Minibinder design against a Micromonospora AbiEii/AbiGii toxin

The target was a nucleotidyl transferase AbiEii/AbiGii toxin family protein from Micromonospora, possibly a single domain of it.

Target sequence: MPCALTTWLTAPPRTSTSLRPLPCRFPVLAFEDAIGLKVRALHDRAAHRDYIDVRAANERLAWSELERLAARHTAGFALEELADRLGGVTERDSRTFRSYGLTEPQVDELRRWALRWEADIRARLANGETGPTGVPDDDWDTYLDQR

Starting binder, 75 residues: SSEYDEIGKAFRRFYKENGGKLDELSANIFLNLLLPDEDDEDAPKDANGKKVSAKTLAKMSLEEKEAFGEHVFLN

Predicted starting complex, target first:
Amino acid sequence: MPCALTTWLTAPPRTSTSLRPLPCRFPVLAFEDAIGLKVRALHDRAAHRDYIDVRAANERLAWSELERLAARHTAGFALEELADRLGGVTERDSRTFRSYGLTEPQVDELRRWALRWEADIRARLANGETGPTGVPDDDWDTYLDQR
Amino acid sequence: SSEYDEIGKAFRRFYKENGGKLDELSANIFLNLLLPDEDDEDAPKDANGKKVSAKTLAKMSLEEKEAFGEHVFLN
Repeated sequence: MPCALTTWLTAPPRTSTSLRPLPCRFPVLAFEDAIGLKVRALHDRAAHRDYIDVRAANERLAWSELERLAARHTAGFALEELADRLGGVTERDSRTFRSYGLTEPQVDELRRWALRWEADIRARLANGETGPTGVPDDDWDTYLDQR
Repeated sequence: SSEYDEIGKAFRRFYKENGGKLDELSANIFLNLLLPDEDDEDAPKDANGKKVSAKTLAKMSLEEKEAFGEHVFLN
């Protein structure tokens, strides 16, 4: 396999130090890792398309799986931040959702979906759950995706 | 950057493993990671020179998404 540098995977930007050799075989992201990156986008920025894409991924992966995948790829992952972003769906303009081809009922269903997930997270946090641990920022620059 | 390289490798592996086919979810997940929201100056182009953003992709059929993915990642 050809050698390539990678900056992430299980963590946003990968680690490397001058004391470790650069890996000649970079791990290839699995499809689940690509999903984790979309959940990272929802956690970090919550653009309209991020809600749409993560909801679609939820058709195959449970919320807990999405949370674990996101934590692998998100420095400083926190369930509380994800919940805040999910709750923020109410602040997103319906016209922009519709520009992605959603009908008005589909926008309503998307918003209900996001708010259900937010409520699930907040209930778990209230019961003492801390969520999966995010990966430190400096691990992304050189980390191999060997899962 | 290096994220684009890794996403491209993941796409090529997934595509090969699935016999040169995508489904709606995998196409959207891989392609939307690389696309801007709008058809701006920096939006990548399809084989016909048409700018493709996430909003453009959302309106594509699966066959169109496959062709775009092949153009961006396999060529």

All structures and binding outcomes here were predicted by computation, and none was checked by experiment.

Round 1. The edit was S53T, in the binder loop just before helix 3, where serine had no lasting contact with the target. Predicted binding improved, and the variant became the baseline. Threonine made no lasting contact either, so the contacts at this position did not explain the gain. It keeps the hydroxyl and adds a methyl group, which may have helped settle the start of the helix.

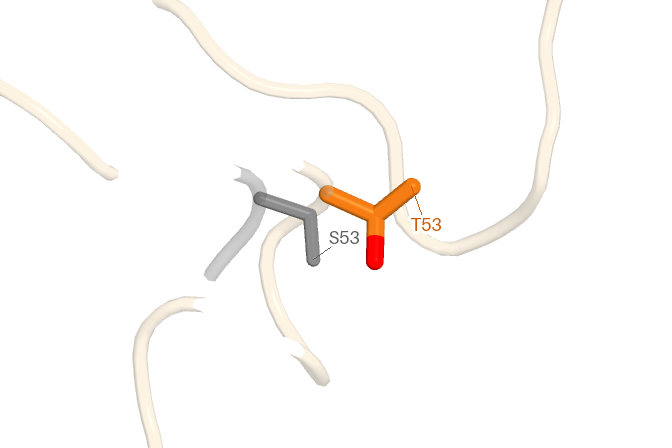
Close-up of S53T, with no target residue near enough to draw; close-ups show the old side chain in gray, the new one in orange and target residues in blue. These views use one predicted model apiece and draw its polar contacts as dashes; the discussion ignores those that don't recur across predictions.

Round 2. E3L changed a glutamate in helix 1 that, in the baseline, lay against the target's W140 and Y143. The predicted interface was far worse than the baseline's, and the edit was dropped. The binder took a different pose, with L3 against target residues R40, A41 and R45. Trading an exposed charge for a greasy side chain may have favored this other placement.

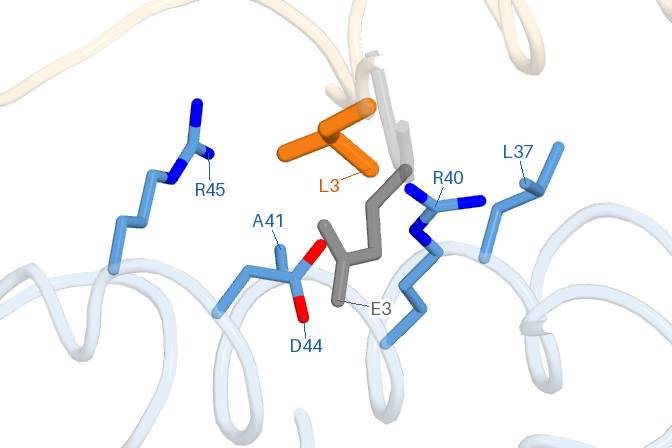
E3L with target residues L37, R40, A41, D44 and R45.

Round 3. I29D was made in helix 2, where isoleucine nestled among the target's F31, A34, I35 and K38. The computed outcome was a steep decline in binding, and the baseline stayed. The variant could not be placed reliably on the target. Aspartate is shorter and charged, so it probably filled this largely nonpolar site poorly and was costly to bury, even with the target's K38 nearby.

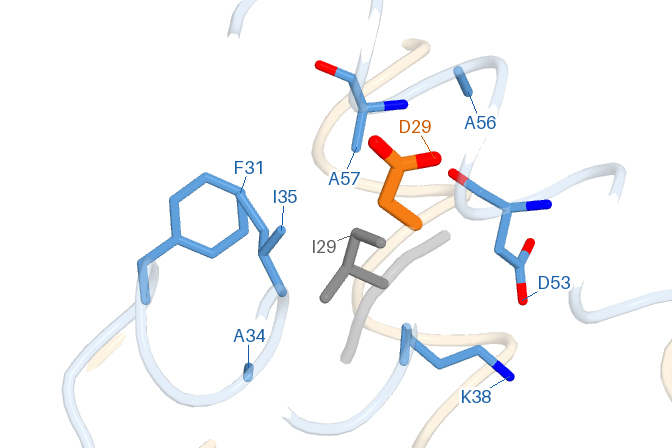
I29D with target residues including F31, A34, I35 and K38.

Round 4. I7F replaced a helix 1 isoleucine that rested on the target's W140 and Y143. The variant was expected to fall far short of the baseline and was set aside. No convincing bound arrangement emerged. Aromatic rings often pair well, but the larger, rigid phenylalanine may not have fitted the space that isoleucine occupied.

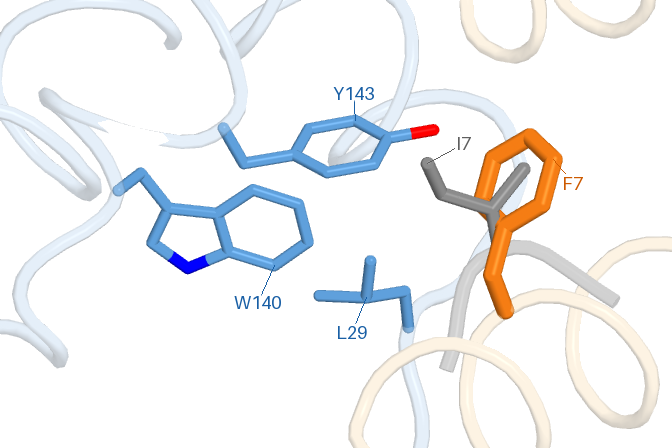
I7F with target residues L29, W140 and Y143.

Round 5. A54L enlarged an alanine at the start of helix 3 that touched the target's R49. The modelled result was a large loss of binding, so alanine was kept. The variant's position on the target was uncertain. The helix probably approached R49 too closely to leave room for a leucine.

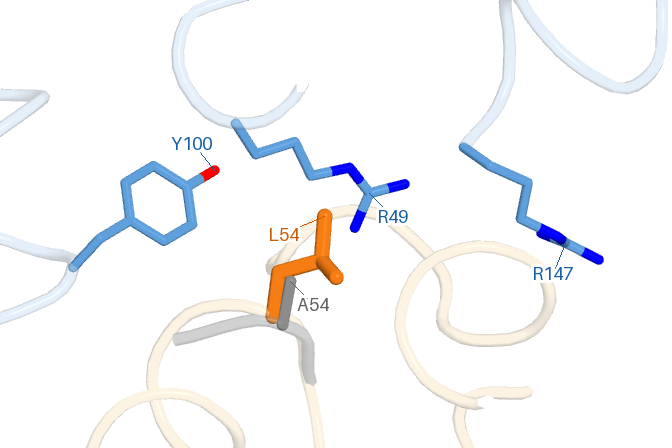
A54L with target residues R49, Y100 and R147.

Round 6. A10V altered a helix 1 alanine that sat against L29, in a loop of the target. Predicted affinity turned out much lower, and the edit was discarded. There was no dependable pose from which to read new contacts. Valine branches close to the backbone and is less at home in a helix than alanine, so either crowding or a weakened helix could have been responsible.

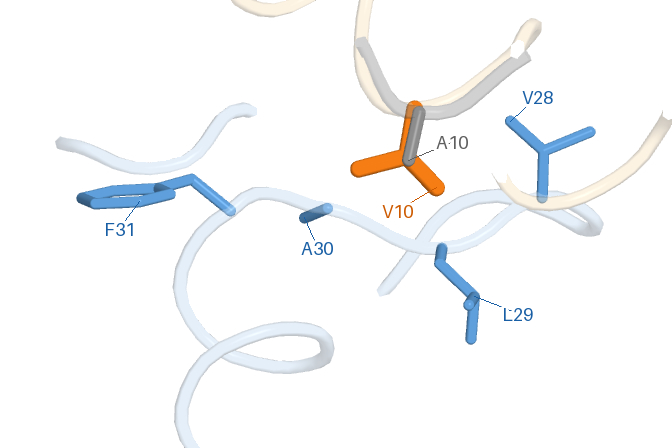
A10V with target residues V28, L29, A30 and F31.

Round 7. E17I changed a helix 1 glutamate that had no persistent contact with the target. Predicted binding was sharply reduced, and the baseline was retained. The variant had no well-defined binding position, which the contacts did not explain. The glutamate may have supported the binder's own helix, or an exposed isoleucine may have encouraged competing placements.

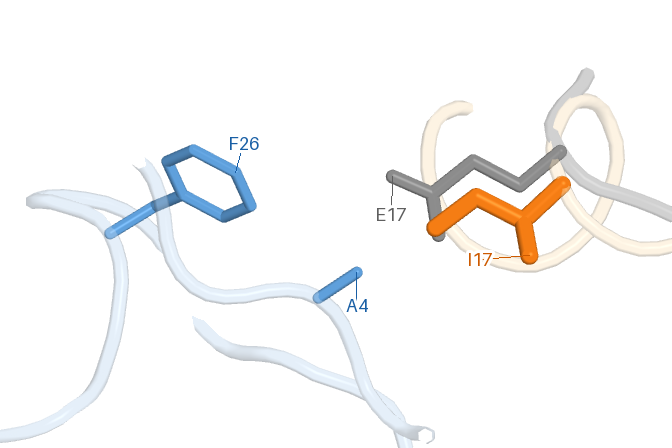
E17I with target residues A4 and F26.

Round 8. S26D replaced a helix 2 serine lying against the target's F31. The modelled interface was much poorer than the baseline's, and serine stayed. No trustworthy complex was obtained. Aspartate would bring a larger, charged group up to the phenyl ring, which likely disturbed the close fit of helix 2 there.

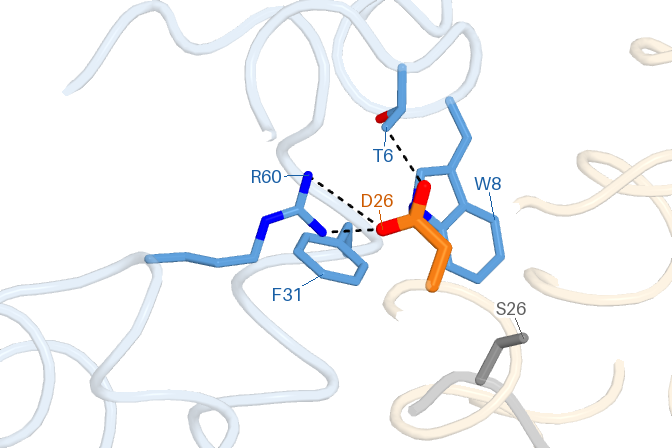
S26D with target residues T6, W8, F31 and R60.

Round 9. I29V took one carbon from the binder isoleucine that touched the target's F31, A34, I35 and K38. The predicted outcome was a large decline in binding, and the edit was not kept. Valine still reached F31, A34 and I35, but not K38, and the pose shifted. The binder's F30 also came away from the target's A34, and its N32 stopped packing against the target's D53. Together with I29D, this suggested that the site needed isoleucine's full length as well as its nonpolar character.

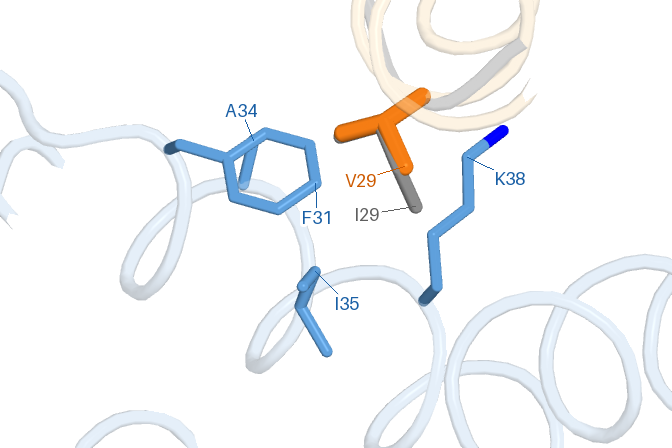
I29V with target residues F31, A34, I35 and K38.

Round 10. F30D replaced a helix 2 phenylalanine that covered the target's F31 and A34. The variant was expected to bind far less well than the baseline and was rejected. It did not dock in any reliable way. A broad nonpolar ring had given way to a small carboxylate, which probably left this patch poorly covered and put a charge where neither target residue could balance it.

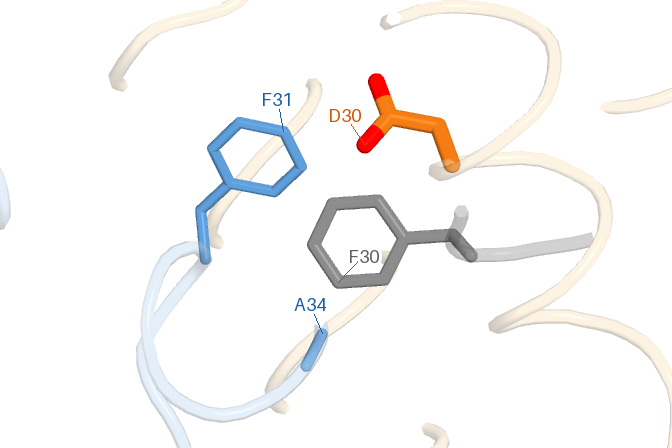
F30D with target residues F31 and A34.

Round 11. L25K changed a helix 2 leucine tucked against the target's F31, A56, A57 and R60. The computed result was a heavy loss of binding, so leucine remained. The bound position could not be established. The phenyl ring, alanine methyls and arginine stem offered a mostly nonpolar surface, which likely suited a branched hydrocarbon better than a flexible chain with a charged tip.

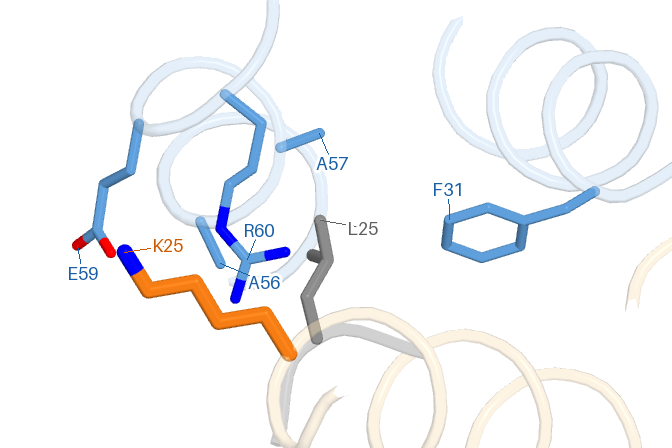
L25K with target residues F31, A56, A57, E59 and R60.

Round 12. P36K was made in the binder loop after helix 2, where proline only grazed the target's R49 and R147. Predicted affinity came out about the same, and the baseline was not replaced. The pose shifted, and K36 formed a backbone hydrogen bond with the target's R45. The binder's D37 lost its packing and salt bridge with the target's R49 and its hydrogen bond to the target's Y100. In exchange, the binder's N32 met R49, its E38 hydrogen-bonded to Y100, and its A54 packed against Y100. These gains and losses may have roughly cancelled.

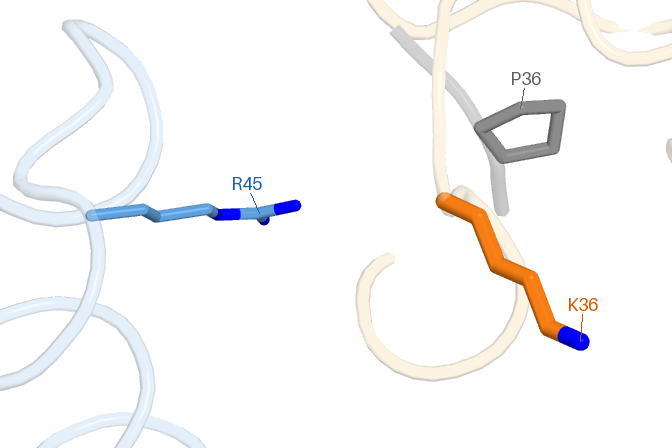
P36K with target residue R45.

Round 13. L25R put arginine in place of the binder leucine that contacted the target's F31, A56, A57 and R60. Modelled binding was greatly reduced, and the edit was dropped. As with lysine, no credible pose was found. The bulky, charged head was probably hard to accommodate on this nonpolar surface, and repulsion from the target's R60 may have added to the cost.

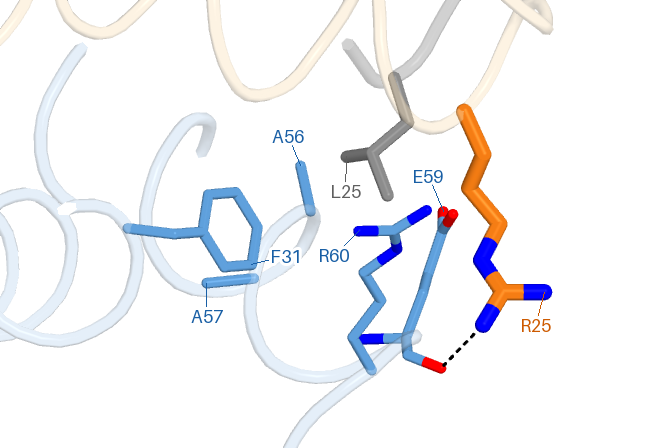
L25R with target residues F31, A56, A57, E59 and R60.

Round 14. L25E placed a negative charge at the same position, where leucine met the target's F31, A56, A57 and R60. The predicted interface was far weaker than the baseline's, and leucine was kept. The placement was again unresolved, although glutamate could in principle have paired with R60. Since charges of both signs fared badly, lost nonpolar packing was a likelier common cause than repulsion from that arginine.

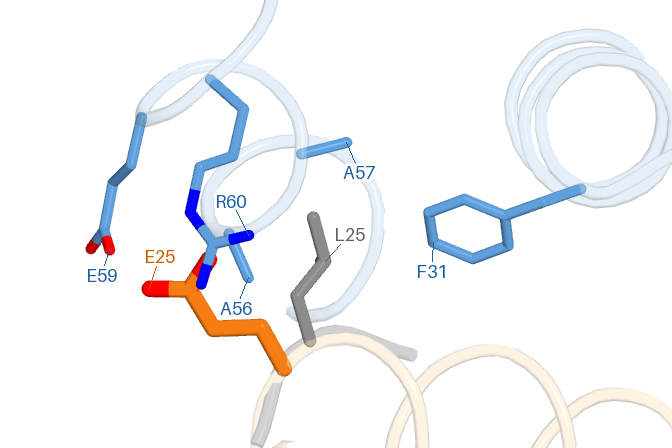
L25E with target residues F31, A56, A57, E59 and R60.

Round 15. P36D replaced the binder's loop proline, which lightly brushed the target's R49 and R147. The computed outcome was essentially no change in binding, and the baseline stood. D36 found no stable partner, and the pose shifted. The binder's D37 lost its packing and salt bridge with the target's R49, while its A54 gained contact with the target's Y100. Both edits at position 36 gave up this salt bridge at no clear cost, suggesting that it was dispensable.

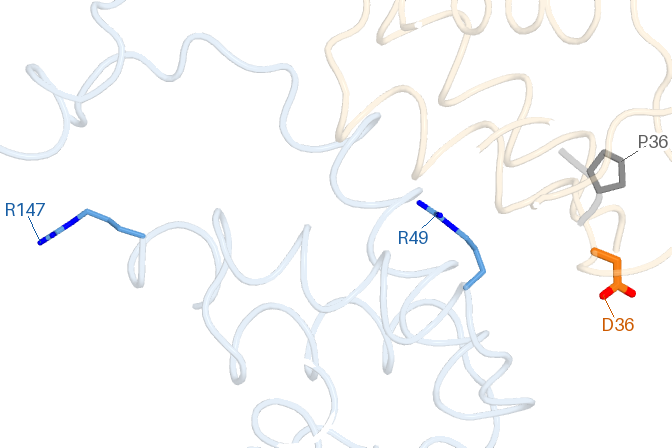
P36D with target residues R49 and R147.

Round 16. E66Q neutralized a helix 4 glutamate that had no regular contact with the target. The variant was expected to surpass the baseline by a wide margin, and it became the new baseline. Glutamine also stayed clear of the target, so direct contacts did not account for the gain. Removing a charge while keeping a similar shape may have eased repulsion within the acidic binder and steadied its fold.

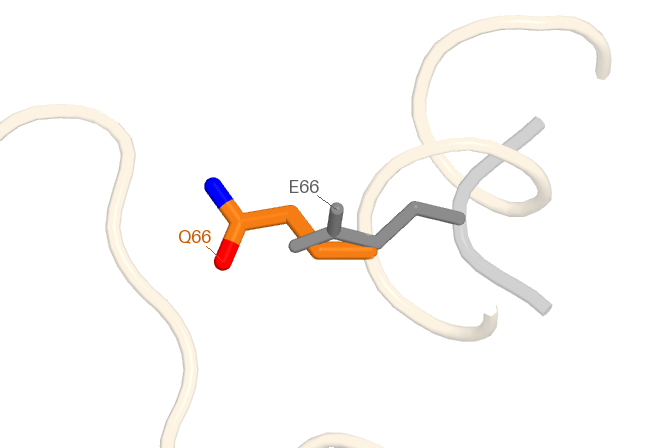
E66Q, with no target residue near enough to draw.

Round 17. A58M lengthened a helix 3 alanine that rested on the target's Y100. The predicted result was a large loss of binding, and the edit was not carried forward. Methionine still packed against Y100, and the binder's N32 gained a backbone hydrogen bond with the target's R49, so the contacts did not explain the decline. The longer side chain may have spoiled the close fit of helix 3.

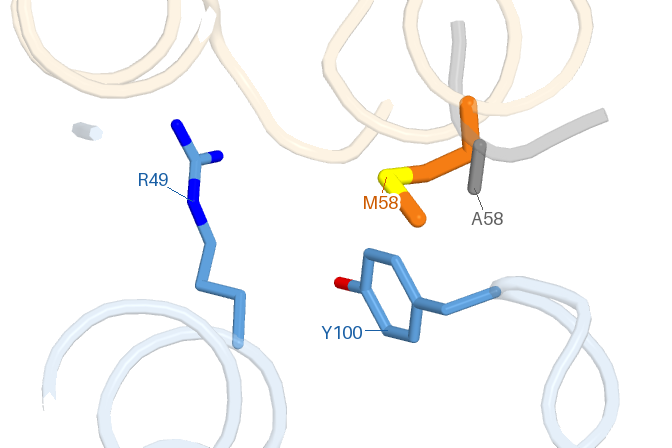
A58M with target residues R49 and Y100.

The best design carried S53T and E66Q. It had a confidently modelled interface and was predicted to bind far better than the starting binder.

Final binder: SSEYDEIGKAFRRFYKENGGKLDELSANIFLNLLLPDEDDEDAPKDANGKKVTAKTLAKMSLEEKQAFGEHVFLN

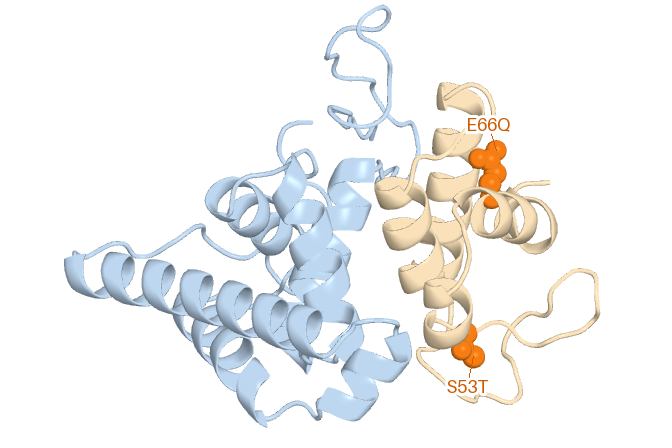
The whole final complex, with the target in pale blue, the binder in pale orange and the side chains that differ from the start as orange spheres.

The predictions favored a binder that laid helix 2 across the nonpolar surface around the target's F31, A34 and I35. They favored leucine at binder position 25, isoleucine at 29, phenylalanine at 30 and a small, uncharged serine at 26. Every charge tried at these positions was heavily penalized, as was shortening I29 to valine. The binder's F14 and L33 extended this packing, though neither was edited.

Around that core, the final model paired the binder's D23 with the target's R60 in a salt bridge, and its N32 with the target's D53 in a hydrogen bond. The binder's R13 lay on the target's V28, and its K55 on the target's S99 and Y100. These positions were also untested.

On the flanking helices, the predictions favored alanine at binder positions 10, 54 and 58, facing the target's L29, R49 and Y100 respectively. They argued against larger side chains there, against phenylalanine in place of the binder's I7, and against hydrophobic replacements for its E3 and E17. Position 36 tolerated either charge without benefit. The predicted gains came from conservative edits outside the contact surface, so the favored design left the interface residues as they were and used threonine at 53 and glutamine at 66.